# Fitting a nanobody to a DUF2203 protein

How does a binder cover a greasy surface that is studded with charges? This site on a DUF2203 domain-containing protein from a Gemmatimonadota bacterium mixes aromatic and aliphatic helical residues with acids and bases, beside a charged strand. Burying hydrocarbon is generally favorable, but burying a charge without a partner is costly.

Target sequence: MEPTHQPFTPASASRTLPLVSRIVLEAIELKREWRAAIHRFELLQVEADTGAESAAAREARRDAEGLAGRIDGCLEELAQVGCRMRDLERGLVEFPAELEGRPVLLSWQVGESEVAHWYEREDGPTERRPLDDLFALWGS

Starting nanobody: EVQLVESGGGLVQAGGSLRLFCAASGFTLSFFTIAWLRQAPGKRREWVALIKFDGSTDYADSVKDRFTISRDNAKNTVSLQMNSLKPEDTAIYFCARSLFFSYTLWGQGTQVTVSS

Predicted starting complex, target first:
């Protein structure tokens, strides 16, 4: 599936951060709750000493599934903004961008005040670089 | 210890079928999206199929209607039924645990070879 959103600039991506950061922080909290529900399910399954789920285990499973659905909702909201959650654990988001005809990904991580990093689409967030490197490579 | 282990690979003639299995230990796989990916010699690893926590599935266009992913919660396994196999399906097949679009755990892979 090809992306259909307009490319971001660092400025336009940074302007989304009041909304994007709120969505990301909500997703992180929901994931914490989701993990707790899974741990509760797993404890109940060990105590049951059977393959069958008790009523309490089914409730914990339904709780976890509901929370996962709400997290998916957050990811869909990010997609409507035009960006994508790359790493929920770290709160890292990527924005499709084009600099001097070159397709790149701008990135933002929870705790950063602006969108000021990038990496190649073929790379990953471990190859994140400050935009100063981008200007040195492509800007004159 | 948290692991995914693939099995069921092998050699099969074109037009044949194989069923791959992915067994999880140390975690409950039904709370995650589980995906199958494959890597042919000299090519990049590509996505094949996935099954989400809610049981919904999705497939790459190249395998749609030939492959079926399914999950057995009691056995903590996911399987991939591969029908109408073609030589271009030859690859190492990996299962992976995905959490919200991030792969968090990989198996070691199982070889599938389709002879013409």
């Amino acid at each position: 599936m090809e992306p259909t959103h307009q490319p971001f600039t660092p400025a336009s991506a940074s302007r989304t951060l009041p909304l994007v950061s709120r969505i990301v922080l909500e997703a992180i909290e929901l994931k914490r709750e989701w993990r707790a529900a899974i741990h509760r399910f797993e404890l109940l399954q060990v105590e049951a000493d059977t393959g069958a789920e008790s009523a309490a285990a089914r409730e914990a499973r339904r709780d976890a599934e509901g929370l996962a659905g709400r997290i998916d909702g957050c990811l869909e909201e990010l997609a409507q903004v035009g960006c994508r959650m790359r790493d929920l654990e770290r709160g890292l988001v990527e924005f499709p961008a084009e600099l001097e005809g070159r397709p790149v990904l701008l990135s933002w991580q929870v705790g950063e005040s602006e969108v000021a990093h990038w990496y190649e689409r073929e790379d990953g967030p471990t190859e994140r670089r400050p935009l100063d490197d981008l200007f040195a490579l492509w800007g004159s | 210890e948290v692991q995914l282990v693939e099995s069921g690979g092998g050699l099969v003639q074109a037009g044949g079928s194989l069923r791959l299995f992915c067994a999880a230990s140390g975690f409950t796989l039904s709370f995650f999206t589980i995906a199958w990916l494959r890597q042919a010699p000299g090519k990049r690893r590509e996505w094949v199929a996935l099954i989400k926590f809610d049981g919904s599935t999705d497939y790459a266009d190249s395998v749609k209607d030939r492959f079926t992913i399914s999950r057995d919660n009691a056995k903590n396994t996911v399987s991939l039924q591969m029908n109408s196999l073609k030589p271009e399906d030859t690859a190492i097949y990996f299962c992976a645990r995905s959490l919200f679009f991030s792969y968090t755990l990989w198996g070691q892979g199982t070889q599938v070879t389709v002879s013409s």

Every structure and binding outcome here is computed, not measured. Numbering runs sequentially along each chain, without an antibody scheme, and substitutions are always in the binder.

Initially, in the binder's CDR1 loop, T28 and S30 hydrogen-bond to target E42 and R61, respectively. F31 lies against target I38, F41, R61 and A64, and F32 against target W34. In CDR2, K52 forms a salt bridge with target D72, while F53 meets target E65 and A68. In CDR3, L99 touches target W34, F100 target I71 and L88, and F101 target L75.

## Design 1: F27E and S30Y

The pair F27E and S30Y is predicted to underperform the starting design. Originally, F27 only grazes target E42, and S30 bonds to target R61. A new acid near E42 or a bulky ring at position 30 could be unfavorable, but no reliable pose emerges to distinguish them.

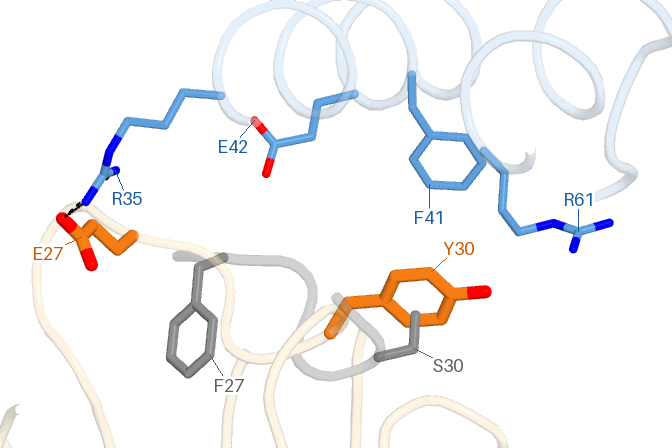
S30Y and F27E, with old side chains gray and new ones orange, near target R35, F41, E42 and R61 in blue. These views use one predicted model apiece and draw its polar contacts as dashes; the discussion ignores those that don't recur across predictions.

## Design 2: F27L and F100K

With F27L and F100K, predicted affinity falls sharply. The variant cannot be placed confidently. Lysine would bring a charge to the hydrophobic target residues I71 and L88, a plausible penalty, though F27L may contribute.

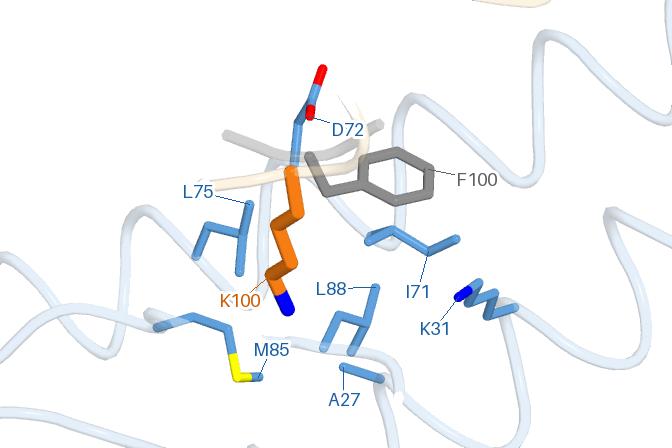
F100K, overlaid on the earlier pose, near target K31, I71, L75 and L88.

## Design 3: T28H and S102K

T28H and S102K are expected to weaken the complex. Histidine may disturb threonine's hydrogen bonding to target E42, and lysine adds positive charge where S102 brushes target R86. Both ideas are tentative because the new pose is uncertain.

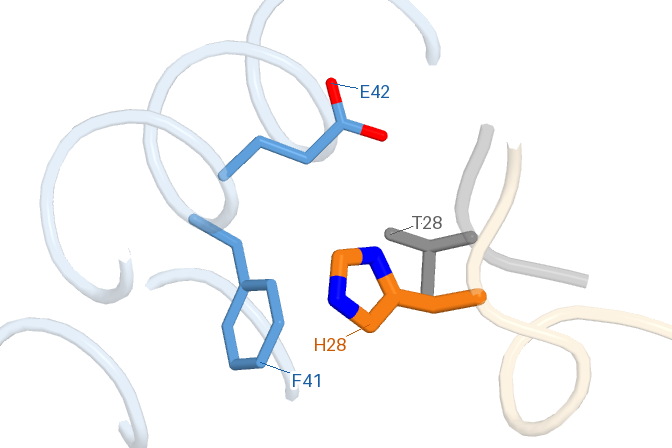
T28H beside target F41 and E42.

## Design 4: F27L and F31L

In the prediction, F27L with F31L trails the starting design badly. The new contacts are unresolved, but leucine probably cannot cover target I38, F41, R61 and A64 as the broad F31 ring does.

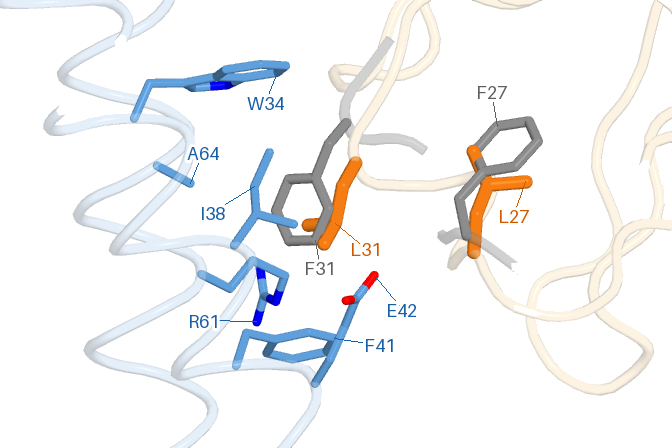
F31L and F27L near target I38, F41, E42, R61 and A64.

## Design 5: F31L and L99Y

With F31L and L99Y, computed affinity drops. Position 31 again loses its ring, while a larger residue replaces the leucine touching target W34. Without a dependable pose, lost packing and crowding both remain possible.

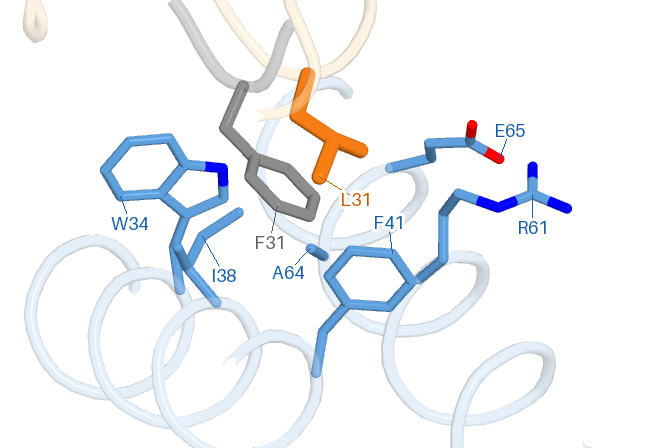
F31L among target I38, F41, R61 and A64.

## Design 6: F53R and L99S

F53R and L99S are expected to strengthen the complex greatly, and both carry forward into the new best design so far. R53 gives up the ring's contact with target E65, still rests on target A68, and forms a salt bridge with target D72. Arginine seems suited to this acidic stretch, offering a hydrocarbon stem and a positive tip.

S99 only skims target K31 and W34, while binder F101 gains contact with target M85. A smaller residue may let CDR3 settle differently, although neither substitution can take sole credit.

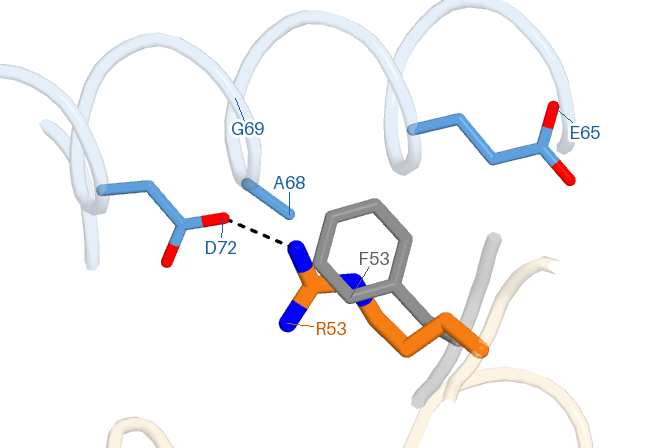
F53R near target E65, A68, G69 and D72.

## Design 7: F27L and F31Y

F27L with F31Y is predicted to fall far short of the best design so far. No trustworthy pose results. Tyrosine's hydroxyl may fit poorly where F31 meets the target helices, and F27, despite its minimal target contact, may help shape CDR1.

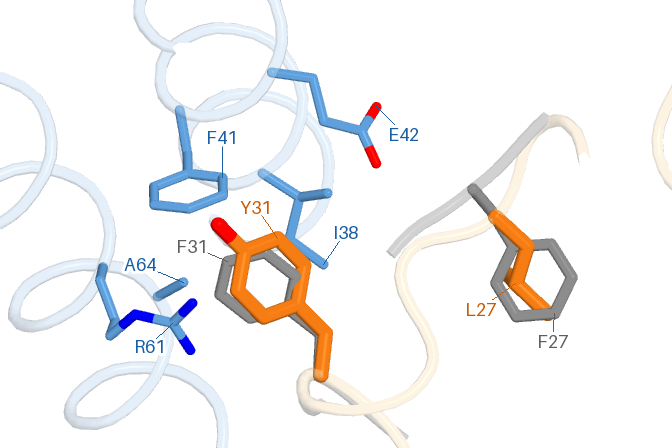
F31Y and F27L, overlaid on the earlier pose, near target I38, F41, E42 and R61.

## Design 8: F101G and S102T

With F101G and S102T, predicted affinity rises, and both join the best design so far. Position 101 trades packing against target L75 and M85 for a hydrogen bond from its backbone to target R84. T102 bonds to the backbone of target R86, where serine had no lasting contact. Removing the ring may let CDR3 approach the strand, but the two contributions are not separated.

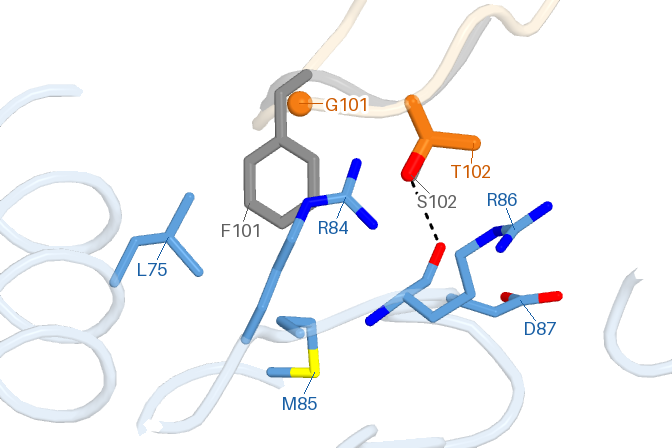
F101G and S102T near target L75, R84, M85 and R86.

## Design 9: F32Y and D58N

F32Y and D58N are expected to leave the complex about as stable, and neither is kept. Y32 rests on target W34 as phenylalanine does, suggesting room for a hydroxyl. Position 58 in CDR2 has no steady partner before or after.

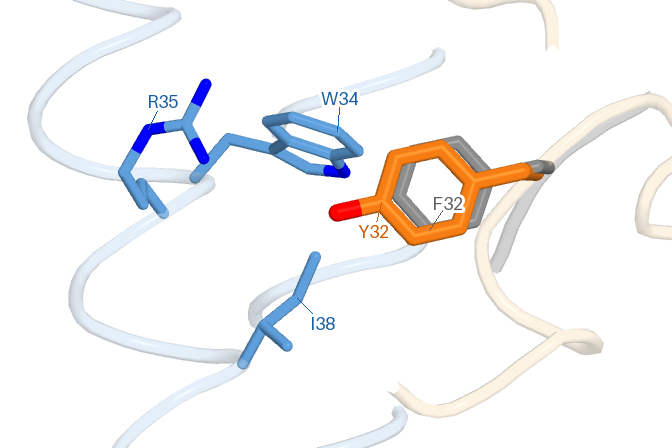
F32Y beside target W34, R35 and I38.

## Design 10: S30R and F31M

S30R with F31M is modelled as underperforming the best design so far. R30 replaces a hydrogen bond to target R61 with a nearby positive charge, which probably repels it. M31 retains target I38 and R61 but loses F41 and A64. Binder T28 picks up target F41, apparently without making up the difference.

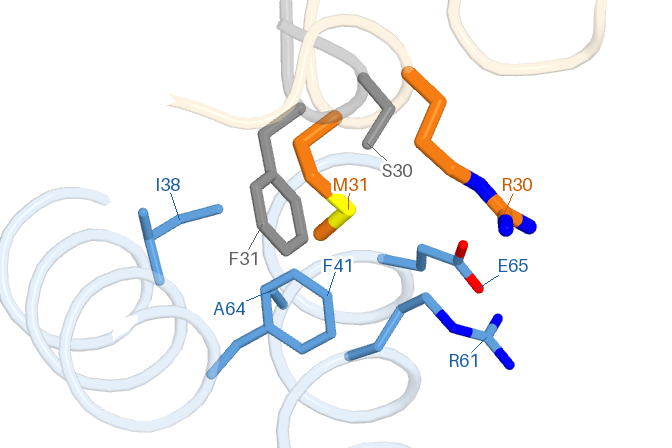
F31M and S30R near target I38, F41, R61 and A64.

## Design 11: F27G and F31Y

With F27G and F31Y, computed affinity falls steeply. Glycine could loosen CDR1, while tyrosine adds a polar group to the ring that lay against target I38 and A64. The pose is too uncertain to confirm either explanation.

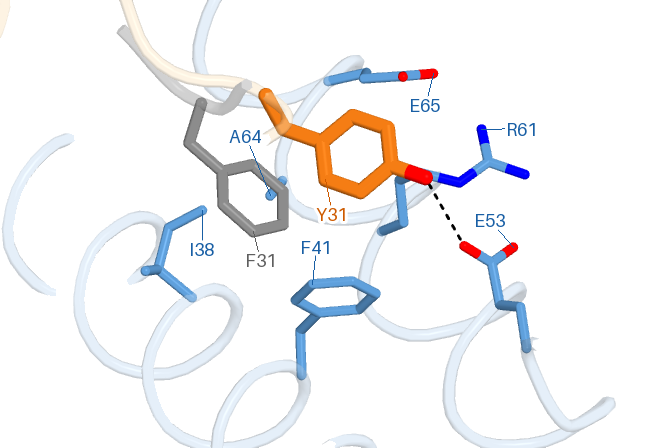
F31Y near target I38, F41, E53, R61 and A64.

## Design 12: F31Y and T102D

F31Y and T102D are expected to weaken the complex severely. Tyrosine now accompanies a loss even with F27 intact, which adds suspicion to its hydroxyl. However, aspartate might disrupt the bond from T102 to target R86, and no reliable pose settles the matter.

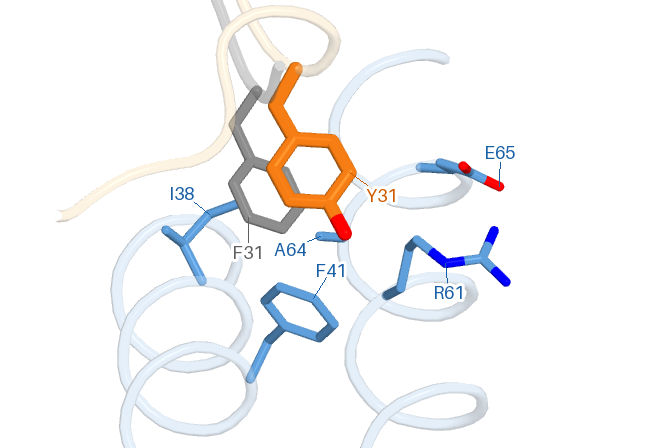
F31Y among target I38, F41, R61, A64 and E65.

## Design 13: F32Y and I34M

F32Y with I34M is predicted to roughly match the best design so far, which stays unchanged. The ring contact with target W34 persists, and neither isoleucine nor methionine at binder position 34 steadily engages the target.

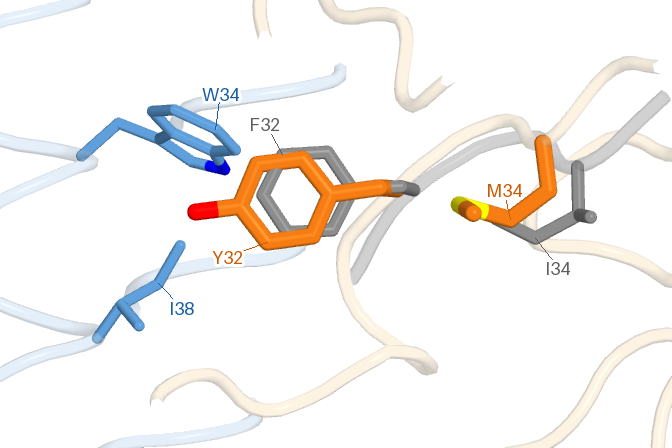
F32Y and I34M with target W34 and I38.

## Design 14: F32Y and G101S

With F32Y and G101S, predicted affinity stays about where it was, and neither is adopted. Y32 still meets target W34. S101 loses the backbone bond to target R84 and only brushes target M85 and R86, so that bond appears dispensable.

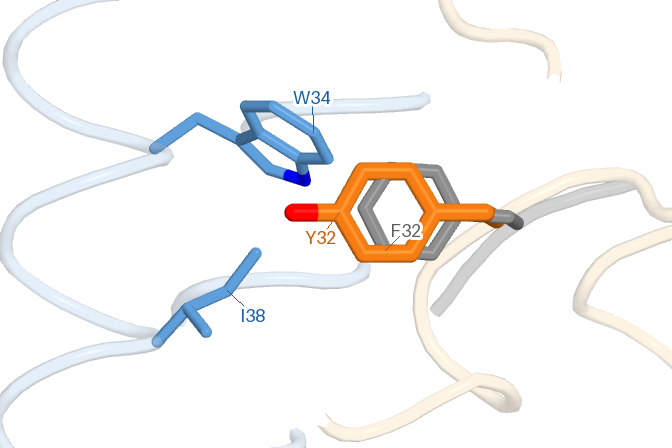
F32Y near target W34 and I38.

## Design 15: F27S and F100Y

F27S and F100Y are expected to make the complex much weaker. By now F100 nestles among target K31, W34, A68, I71 and L88, and Y100 exchanges A68 for L75. Binder T102 loses its bond to target R86, although R53 gains one to the target A68 backbone and S99 to target K31. The hydroxyl may displace CDR3. S27 grazes target E42 just as F27 does, so contacts reveal no cost there.

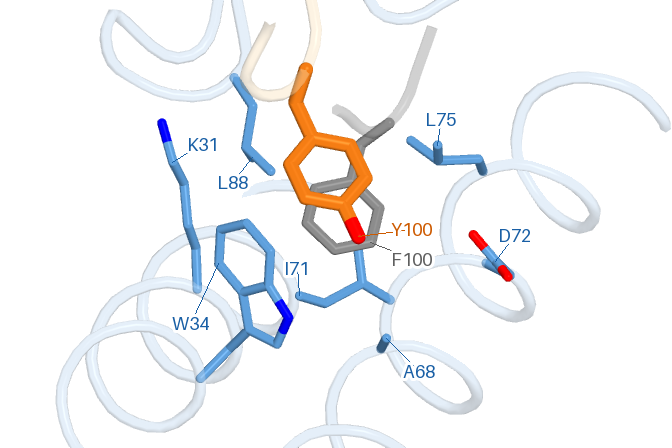
F100Y among target K31, W34, A68, I71, L75 and L88.

## Design 16: F31A and F32Y

In the prediction, F31A with F32Y lags far behind the best design so far. A31 reaches only target I38, and binder S30 loses its bond to target R61, though S99 gains one to target K31. Since Y32 keeps target W34 and appears tolerated elsewhere, the missing ring at position 31 is the likely cause.

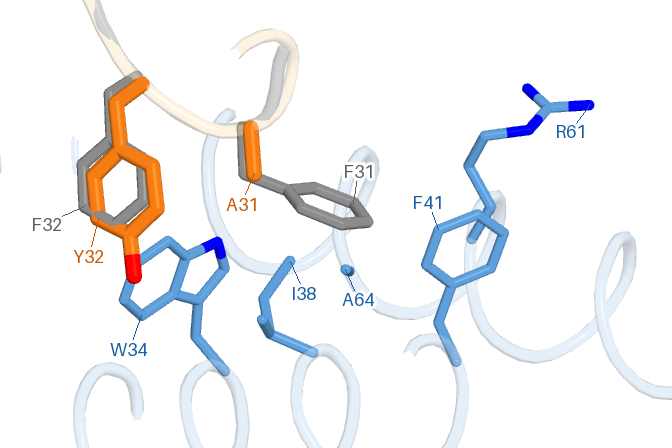
F31A and F32Y near target W34, I38, F41, R61 and A64.

## Design 17: F31L and F32L

With F31L and F32L, modelled affinity drops sharply. The leucines keep the rings' partners except target A64, but the bonds from S30 to target R61 and T102 to target R86 disappear. New contacts form from binder T28, R44 and S99 to target F41, E122 and K31, respectively. Branched side chains may seat the binder less well than flat rings.

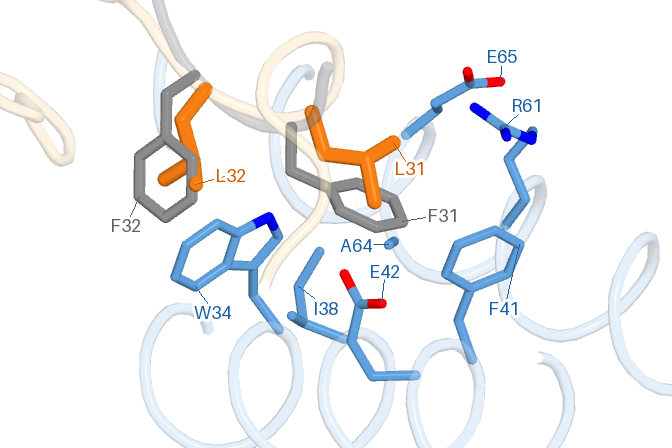
F31L and F32L near target W34, I38, F41, R61 and A64.

## Design 18: F32Y and T33Y

F32Y and T33Y are expected to leave the complex essentially unchanged, and neither carries forward. Y32 preserves the packing with target W34, while position 33 finds no stable partner even as tyrosine.

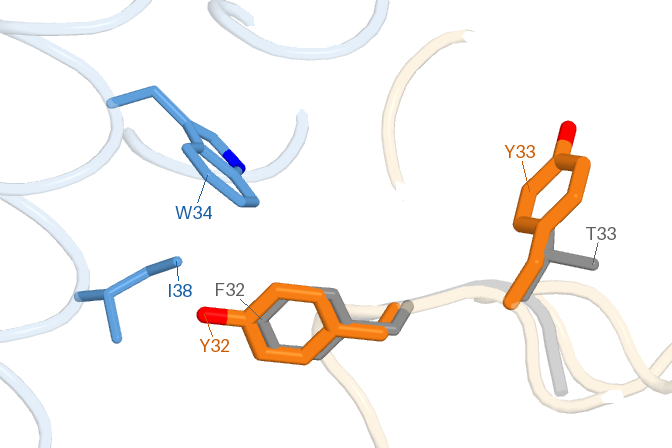
F32Y and T33Y with target W34 and I38.

## The resulting nanobody

Design 8 is the overall best, carrying F53R, L99S, F101G and S102T. It has a confidently modelled interface and is predicted to bind far better than the start.

Final sequence: EVQLVESGGGLVQAGGSLRLFCAASGFTLSFFTIAWLRQAPGKRREWVALIKRDGSTDYADSVKDRFTISRDNAKNTVSLQMNSLKPEDTAIYFCARSSFGTYTLWGQGTQVTVSS

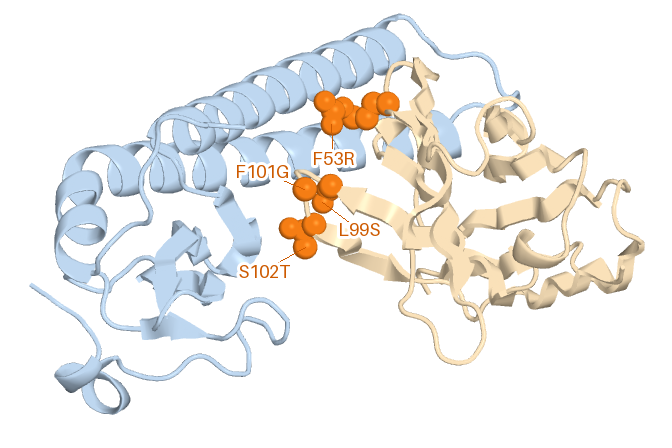
The final complex, with the target pale blue, the binder pale orange and side chains that differ from the start as orange spheres.

## What this target wants from a binder

The predictions favor two phenylalanine anchors: F31 against target I38, F41, R61 and A64, and F100 against target K31, W34, A68, I71 and L88. Binder position 32 accepts phenylalanine or tyrosine beside target W34.

Around these rings, they favor matched polar partners: T28 for target E42, S30 for target R61, R53 for target D72, and T102 for the backbone of target R86. Small residues appear to suit binder positions 99 and 101.

Because substitutions come in pairs, these individual preferences are inferences. Still, the predictions argue against replacing F31, F100 or even the lightly touching F27, against positive charge beside target R61, and against either charge at binder position 102.